Q: What is the target, and where does the binder sit?

A: The target is frataxin, an intracellular iron chaperone from Bacillus subtilis. The binder, a nanobody, sits against its beta strands and neighbouring loops. Every structure and outcome here is a computed prediction, not a measurement.

Q: Here are the sequences, each numbered sequentially rather than by an antibody scheme.

Target: MDVFSEYLAGIADPFHRERTEEVLTWIKNKYPNLHTEIKWNQPMFTDHGTFIIGFSVSKKHLAVAPEKVTIAHVEDDIVKAGYDYTEQLIRIPWNGPVDYTLLEKMIEFNILDKADCSTFWRK

Starting nanobody: QVQLVESGGGMVQPGGSLRLSCAASGFTIDDLSMSWVRRAPGKGPEWVSTINWGDGSTSYADSVKGRFTISRDNAKNTLYLQMNSLKPEDTALYYCTASPFYLDSDDVDAFAYWGQGTQVTVSS

In silico complex, binder last:
């Protein structure tokens, strides 16, 4: 958690801060082989130098960025969770539950699908 | 250190054109999604347009579709906004912004980096 501590301290709303910490800590504990970092001012998880999943905080939601391919892969699960989304972002409202099964699917898909990826972003 | 510096603002008559530039330093421009956000007098920030890192896919607010074009020149590390058919309601301070994630109007308060802004004034 030390790498995320300064980022979390910058979240003004204590409920948003607590929710964000809960999600980041859960991923760190479940996937201890992922590297944790703050890159371009955002919290990210990477594997062998490639991006796996990242987050940003806004007033209305916790935004989840798993890359476009992964959103397409889990689109039915996103709809089932009731989240608003674009081709590249999933928006988890602060006032609703976090769907950790969806997070697992996205992270595990990216770990497997990007096992041979040598660039930070999918090309 | 990431820096974004806008230029190209000014006064123009309705129906006129301007091209805004944003010189980026501290990162390679195609590693981040780049956006333009504007703030009209007495109003909050309004997302205008985004160009994605990598593939360069673009999106626009409905109010500017067909009139504005976002683009980038990777060799110059510079983002552009071509603004045609300008209207008085386009008068605003225009900011260059950046994020590793592809953000739009629903995420306007989540951009990671902001420039200082360049003023565009459309009046007859």
């Amino acid at each position: 958690m030390d790498v995320f501590s300064e980022y979390l301290a910058g979240i003004a709303d204590p409920f948003h801060r607590e929710r964000t910490e809960e999600v980041l800590t859960w991923i760190k504990n479940k996937y201890p082989n992922l590297h944790t970092e703050i890159k371009w001012n955002q919290p990210m998880f990477t594997d062998h130098g490639t991006f796996i999943i990242g987050f940003s905080v806004s007033k209305k939601h916790l935004a989840v960025a798993p890359e476009k391919v992964t959103i397409a892969h889990v689109e039915d699960d996103i709809v089932k969770a009731g989240y608003d989304y674009t081709e590249q972002l999933i928006r988890i409202p602060w006032n609703g539950p976090v769907d950790y099964t969806l997070l697992e699917k996205m992270i595990e898909f990216n770990i497997l699908d990007k096992a041979d990826c040598s660039t930070f972003w999918r090309k | 250190q990431v820096q974004l510096v806008e230029s190209g603002g000014g006064m123009v008559q309705p129906g006129g054109s301007l091209r805004l530039s944003c010189a980026a330093s501290g990162f390679t421009i195609d590693d981040l999604s780049m956006s333009w956000v504007r703030r009209a007098p007495g109003k909050g920030p309004e997302w205008v347009s985004t160009i994605n890192w990598g593939d360069g896919s673009t999106s626009y607010a409905d109010s500017v579709k067909g009139r504005f074009t976002i683009s980038r020149d990777n060799a110059k590390n510079t983002l552009y906004l071509q603004m045609n058919s300008l209207k008085p309601e386009d008068t605003a301070l225009y900011y260059c912004t950046a994020s590793p994630f592809y953000l739009d109007s629903d995420d306007v308060d989540a951009f990671a980096y902001w420039g200082q802004g360049t003023q565009v004034t459309v009046s007859s």

What holds them together?

A: Mostly the binder's CDR3 loop. Its P100 and F101 lie against target Q42 and M44, while its D104, D106 and D107 form salt bridges with target R91. Binder D31, L32 and Y113 touch target W40.

Q: The first candidate changes binder L to F at position 32, W to R at position 53 and A to V at position 110. Is complex formation favoured or disfavoured?

A: Strongly disfavoured, in the prediction. Binder F32 and R53 retain the contacts with target W40 and W121, and V110 fits closer against target S56 and S58. However, binder D31 loses target W40, and N52 its hydrogen bond to target Q88. No single change can be blamed.

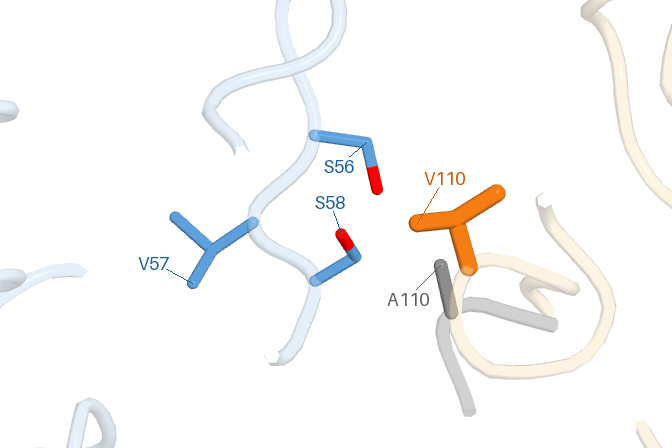
A to V at position 110 beside target S56, V57 and S58, with the old side chain gray, the new orange and the target blue. These views use one predicted model apiece and draw its polar contacts as dashes; the description keeps to bonds found in a majority of the models.

Q: Claim: N to L at position 52, W to D at position 53 and P to W at position 100 make a better binder. Agree or disagree?

A: Disagree; predicted binding is far worse. Leucine cannot keep the side-chain hydrogen bond to target Q88, and aspartate gives up target W121. Binder W100 reaches more of the strands, but F101 loses target Q42 and M44, perhaps crowded out by its larger neighbour.

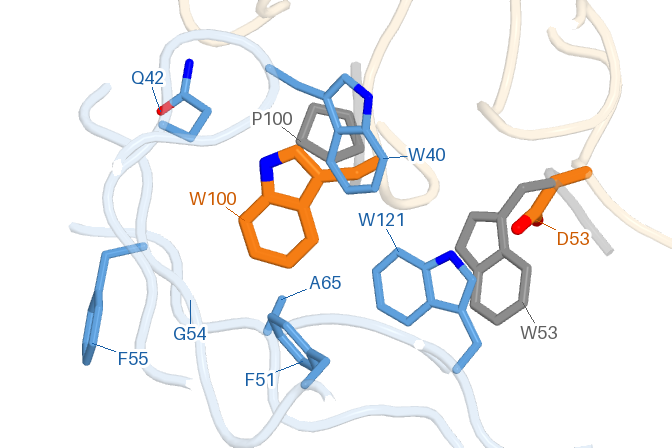
P to W at position 100 and W to D at position 53, with target W40, Q42, F51 and W121.

Q: Do P to F at position 100, D to N at position 107 and A to Y at position 110 strengthen or weaken the complex?

A: They are predicted to weaken it greatly. No reliable placement emerges, so the new contacts are unknown. Asparagine removes a charge that paired with target R91, and the aromatic rings may not fit where small residues sat.

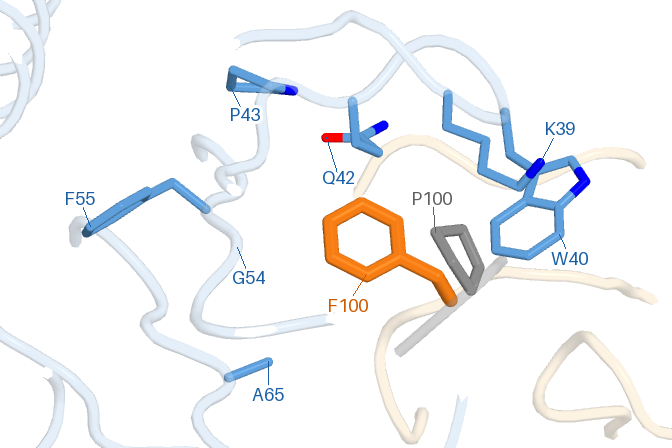
P to F at position 100, with target W40, Q42 and F55.

Q: True or false: L to V at position 32, W to Y at position 53 and D to Y at position 107 would favour binding.

A: False; they are expected to disfavour it heavily. The original residues meet target W40, W121, H61 and R91, but this candidate's position is too uncertain to say what survives. The starting sequence remains the working design.

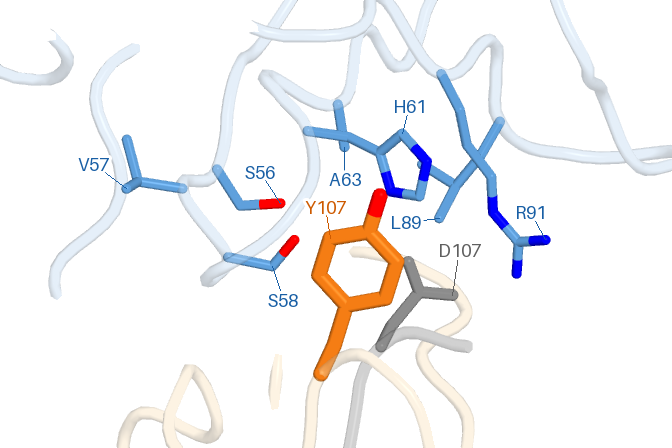
D to Y at position 107, with target S58, H61 and R91.

Q: Explain briefly how W to R at position 53, alone, changes binding.

A: It boosts predicted binding and enters the working design. This CDR2 arginine lies against target W121 as the tryptophan did, while binder F101 loses target S56. The contacts do not explain the gain, though a positive charge can interact favourably with an aromatic ring. The first candidate's loss therefore probably involves its other changes.

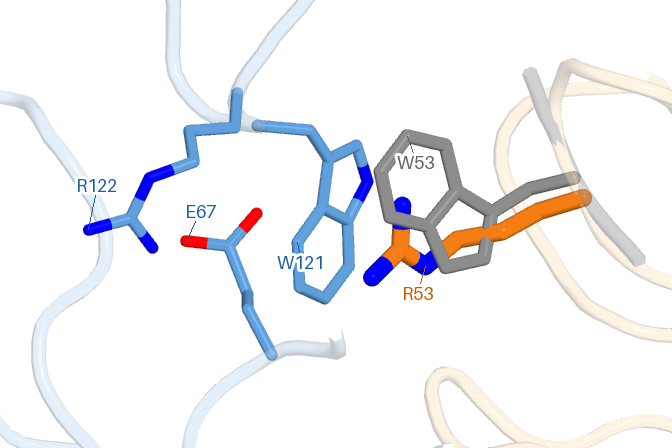
W to R at position 53, with target E67, W121 and R122.

Q: Is complex formation favoured or disfavoured by L to F at position 32, F to H at position 101 and D to S at position 109?

A: The prediction is strongly disfavoured, with no dependable arrangement of the chains. Binder F101 covers a largely nonpolar patch including target M44, F51 and A65, which the more polar histidine may suit poorly. But binder L32 on target W40 and D109 on target K59 are also replaced, so the cause stays open.

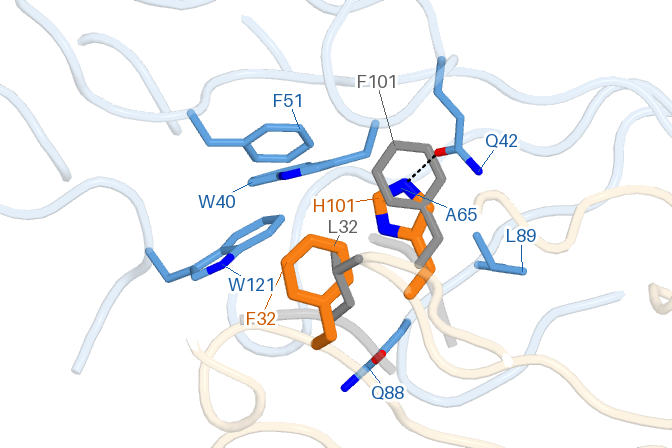
F to H at position 101 and L to F at position 32, with target W40, F51 and A65.

Q: Claim: P to V at position 100 with Y to I at position 113 improves on the working design. Agree or disagree?

A: Disagree; it is predicted to bind worse. Valine adds a hydrogen bond from its backbone to target Q42, but both it and binder F101 lose target M44. Isoleucine keeps the tyrosine's contact with target W40 and drops N41. Lost packing may outweigh the new bonding.

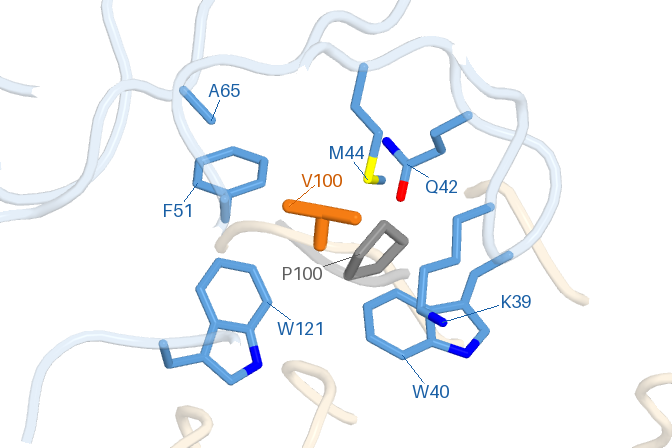
P to V at position 100, with target W40, Q42, M44 and W121.

Q: Does N to Q at position 52 strengthen or weaken the complex?

A: Neither, as modelled. The longer amide still hydrogen-bonds to target Q88, which plausibly makes the two interchangeable here. The working design keeps N52.

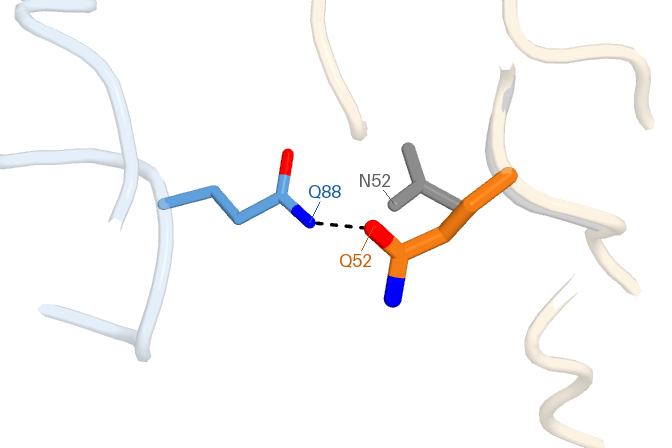
N to Q at position 52, with target Q88.

Q: True or false: V to F at position 108 with A to V at position 110 would favour binding.

A: True, by prediction, and both are carried forward. Binder A110 only grazed the target, whereas V110 rests on target V57 and forms a backbone-to-backbone hydrogen bond with it. Valine's preference for extended backbones may help. Position 108 goes from no steady contact to brushing target V57 and S58.

Elsewhere, binder D55 pairs with target K68, D109 bonds to target Q42 and F111 reaches target Y7, while contacts with target Q88 lapse. Neither change is isolated, and the same valine did not rescue the first candidate.

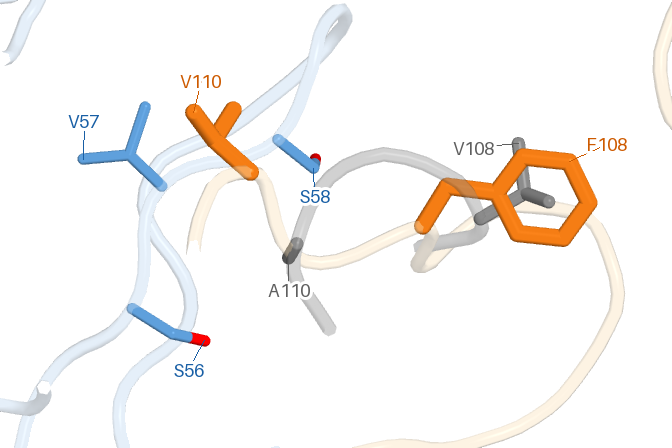
A to V at position 110 and V to F at position 108, with target S56, V57 and S58.

Q: How do R to S at position 53, D to T at position 104 and D to P at position 109 change binding?

A: They sharply erode predicted binding. Serine loses the arginine's contact with target W121 and the salt bridge it now makes to target E67. Threonine reduces a salt bridge with target R91 to a hydrogen bond, and proline bonds to target Q42 through its backbone. The nanobody also shifts, taking its D31 and L32 off target W40.

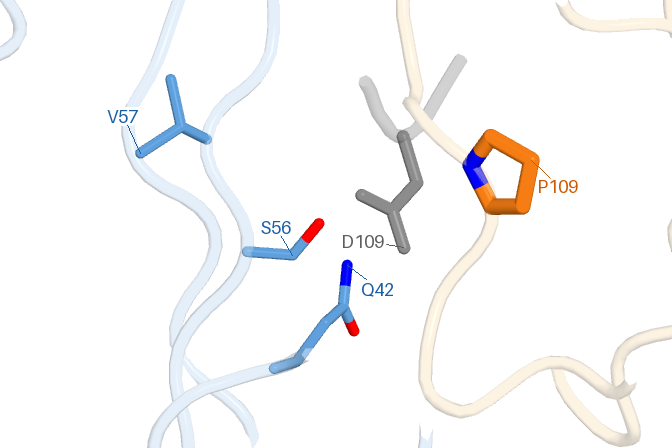
D to P at position 109, with target Q42, S56 and V57.

Q: Do R to S at position 53, F to W at position 101 and V to G at position 110 favour or disfavour complex formation?

A: They strongly disfavour it in the prediction. Tryptophan keeps the phenylalanine's contacts and adds target S56, L89 and W121. But serine lets go of target E67 and W121, and glycine of target V57. Those losses could mask any benefit of the larger ring.

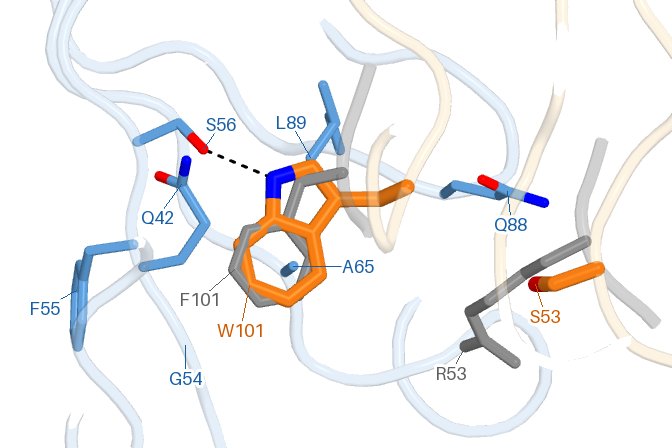
F to W at position 101 and R to S at position 53, with target Q42, F55, S56 and L89.

Q: Claim: D to S at position 107 gives a better binder. Agree or disagree?

A: Disagree; predicted binding is about equal. Serine keeps a hydrogen bond to target H61 and replaces the salt bridge to target R91 with another hydrogen bond. The charge seems dispensable here if polar contacts remain. The working design keeps D107.

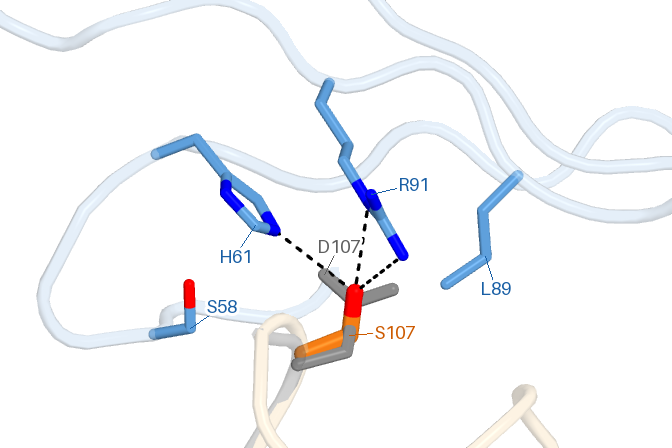
D to S at position 107, with target H61 and R91.

Q: Do G to S at position 54, Y to L at position 102 and L to G at position 103 strengthen or weaken the complex?

A: They strengthen the modelled complex, and all join the working design. Serine hydrogen-bonds to target Q88, where glycine had no lasting contact. Binder L102 merely skims target L89, replacing a tyrosine with no steady partner, and G103 gives up close packing on that same residue. The new bond or a more flexible CDR3 could be responsible.

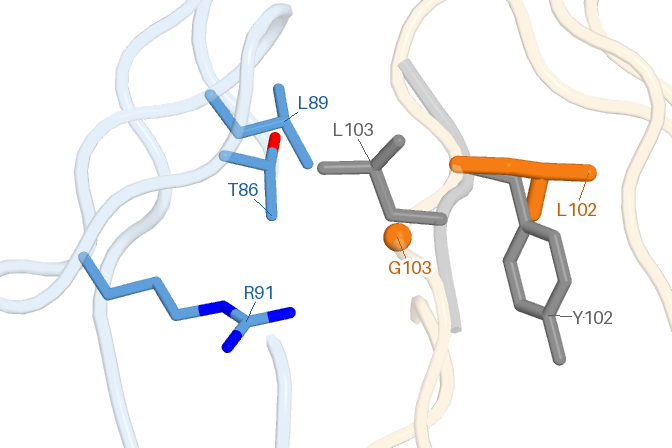
L to G at position 103 and Y to L at position 102, with target T86, L89 and R91.

Q: True or false: F to H at position 101, D to T at position 107 and D to H at position 109 would favour binding.

A: False; computed binding is far worse, and the nanobody cannot be placed with confidence. In the working design, D107 now hydrogen-bonds along target S58 to H61, and D109 to target Q42. These changes probably disturb both those polar contacts and the nonpolar packing of binder F101.

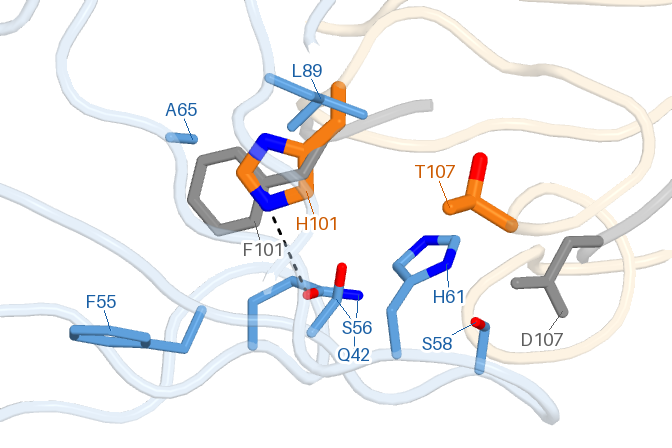
F to H at position 101 and D to T at position 107, with target F55, S58, H61 and A65.

Q: What does Y to N at position 113 do to binding?

A: It erodes predicted binding. Tyrosine lies against target W40 and N41, while asparagine offers only a hydrogen bond to the latter. Binder D107 also loses its bonds to the target backbone. Together with the earlier isoleucine candidate, this suggests that a broad ring suits the spot.

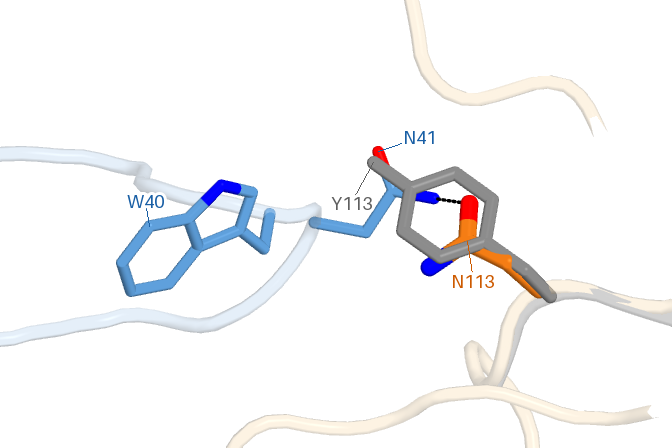
Y to N at position 113, with target W40 and N41.

Q: Is complex formation favoured or disfavoured by D to G at position 109?

A: Disfavoured, as modelled. The hydrogen bond to target Q42 disappears, leaving a glancing contact with target V57. Binder F101 also trades target M44 and S56 for L89, so the aspartate may help position the whole loop.

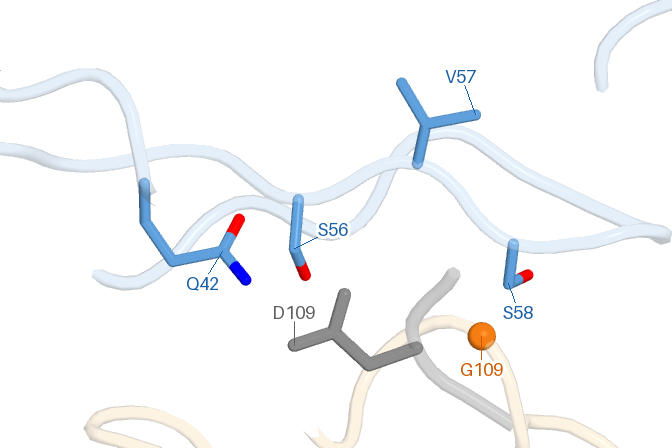
D to G at position 109, with target Q42 and V57.

Q: Claim: R to N at position 53 beats the working design. Agree or disagree?

A: Disagree; it is expected to bind far worse. Asparagine hardly reaches target W121, on which arginine rests, and binder D55 loses its salt bridge to target K68. Reach seems important, though arginine's advantage over tryptophan suggests that size is not everything.

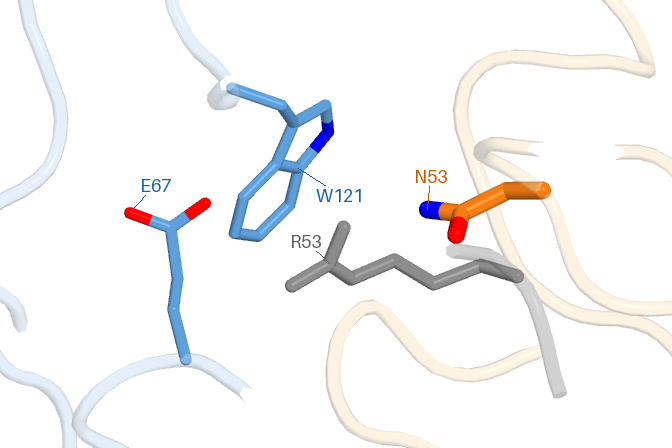
R to N at position 53, with target E67 and W121.

Q: Which design comes out best overall?

A: The one carrying W to R at position 53, G to S at position 54, Y to L at position 102, L to G at position 103, V to F at position 108 and A to V at position 110. It is predicted to bind far better than the start, with a confidently modelled interface.

Final nanobody: QVQLVESGGGMVQPGGSLRLSCAASGFTIDDLSMSWVRRAPGKGPEWVSTINRSDGSTSYADSVKGRFTISRDNAKNTLYLQMNSLKPEDTALYYCTASPFLGDSDDFDVFAYWGQGTQVTVSS

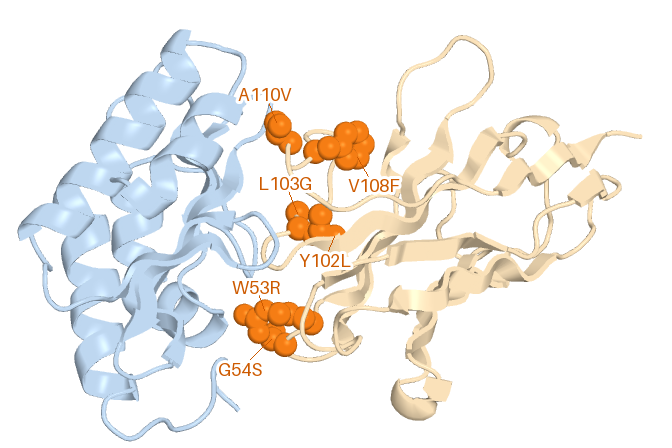
The whole final complex, with the target pale blue, the binder pale orange and side chains that differ from the start as orange spheres.

Q: So what does this target want from a binder?

A: The predictions favour a nonpolar centre, with binder P100 against target W40, M44 and W121, and F101 across the strands. Around it they favour a long, positive R53 on target W121, an aromatic Y113 on target W40 and N41, and D109 hydrogen-bonding to target Q42. Single changes support those last three. Binder position 107 accepts aspartate or serine, both bonding to target H61.

The favoured design also sets V110 against target V57, S54 by target Q88 and D55 opposite target K68, though these contacts arrive through combined changes.

The predictions argue against short side chains at binder position 53, losing the ring at 113 and glycine at 109. Bulky residues at 100 and histidine at 101 also look risky, but appear only alongside other changes. Extra contacts at one position are a poor guide when established ones are lost elsewhere.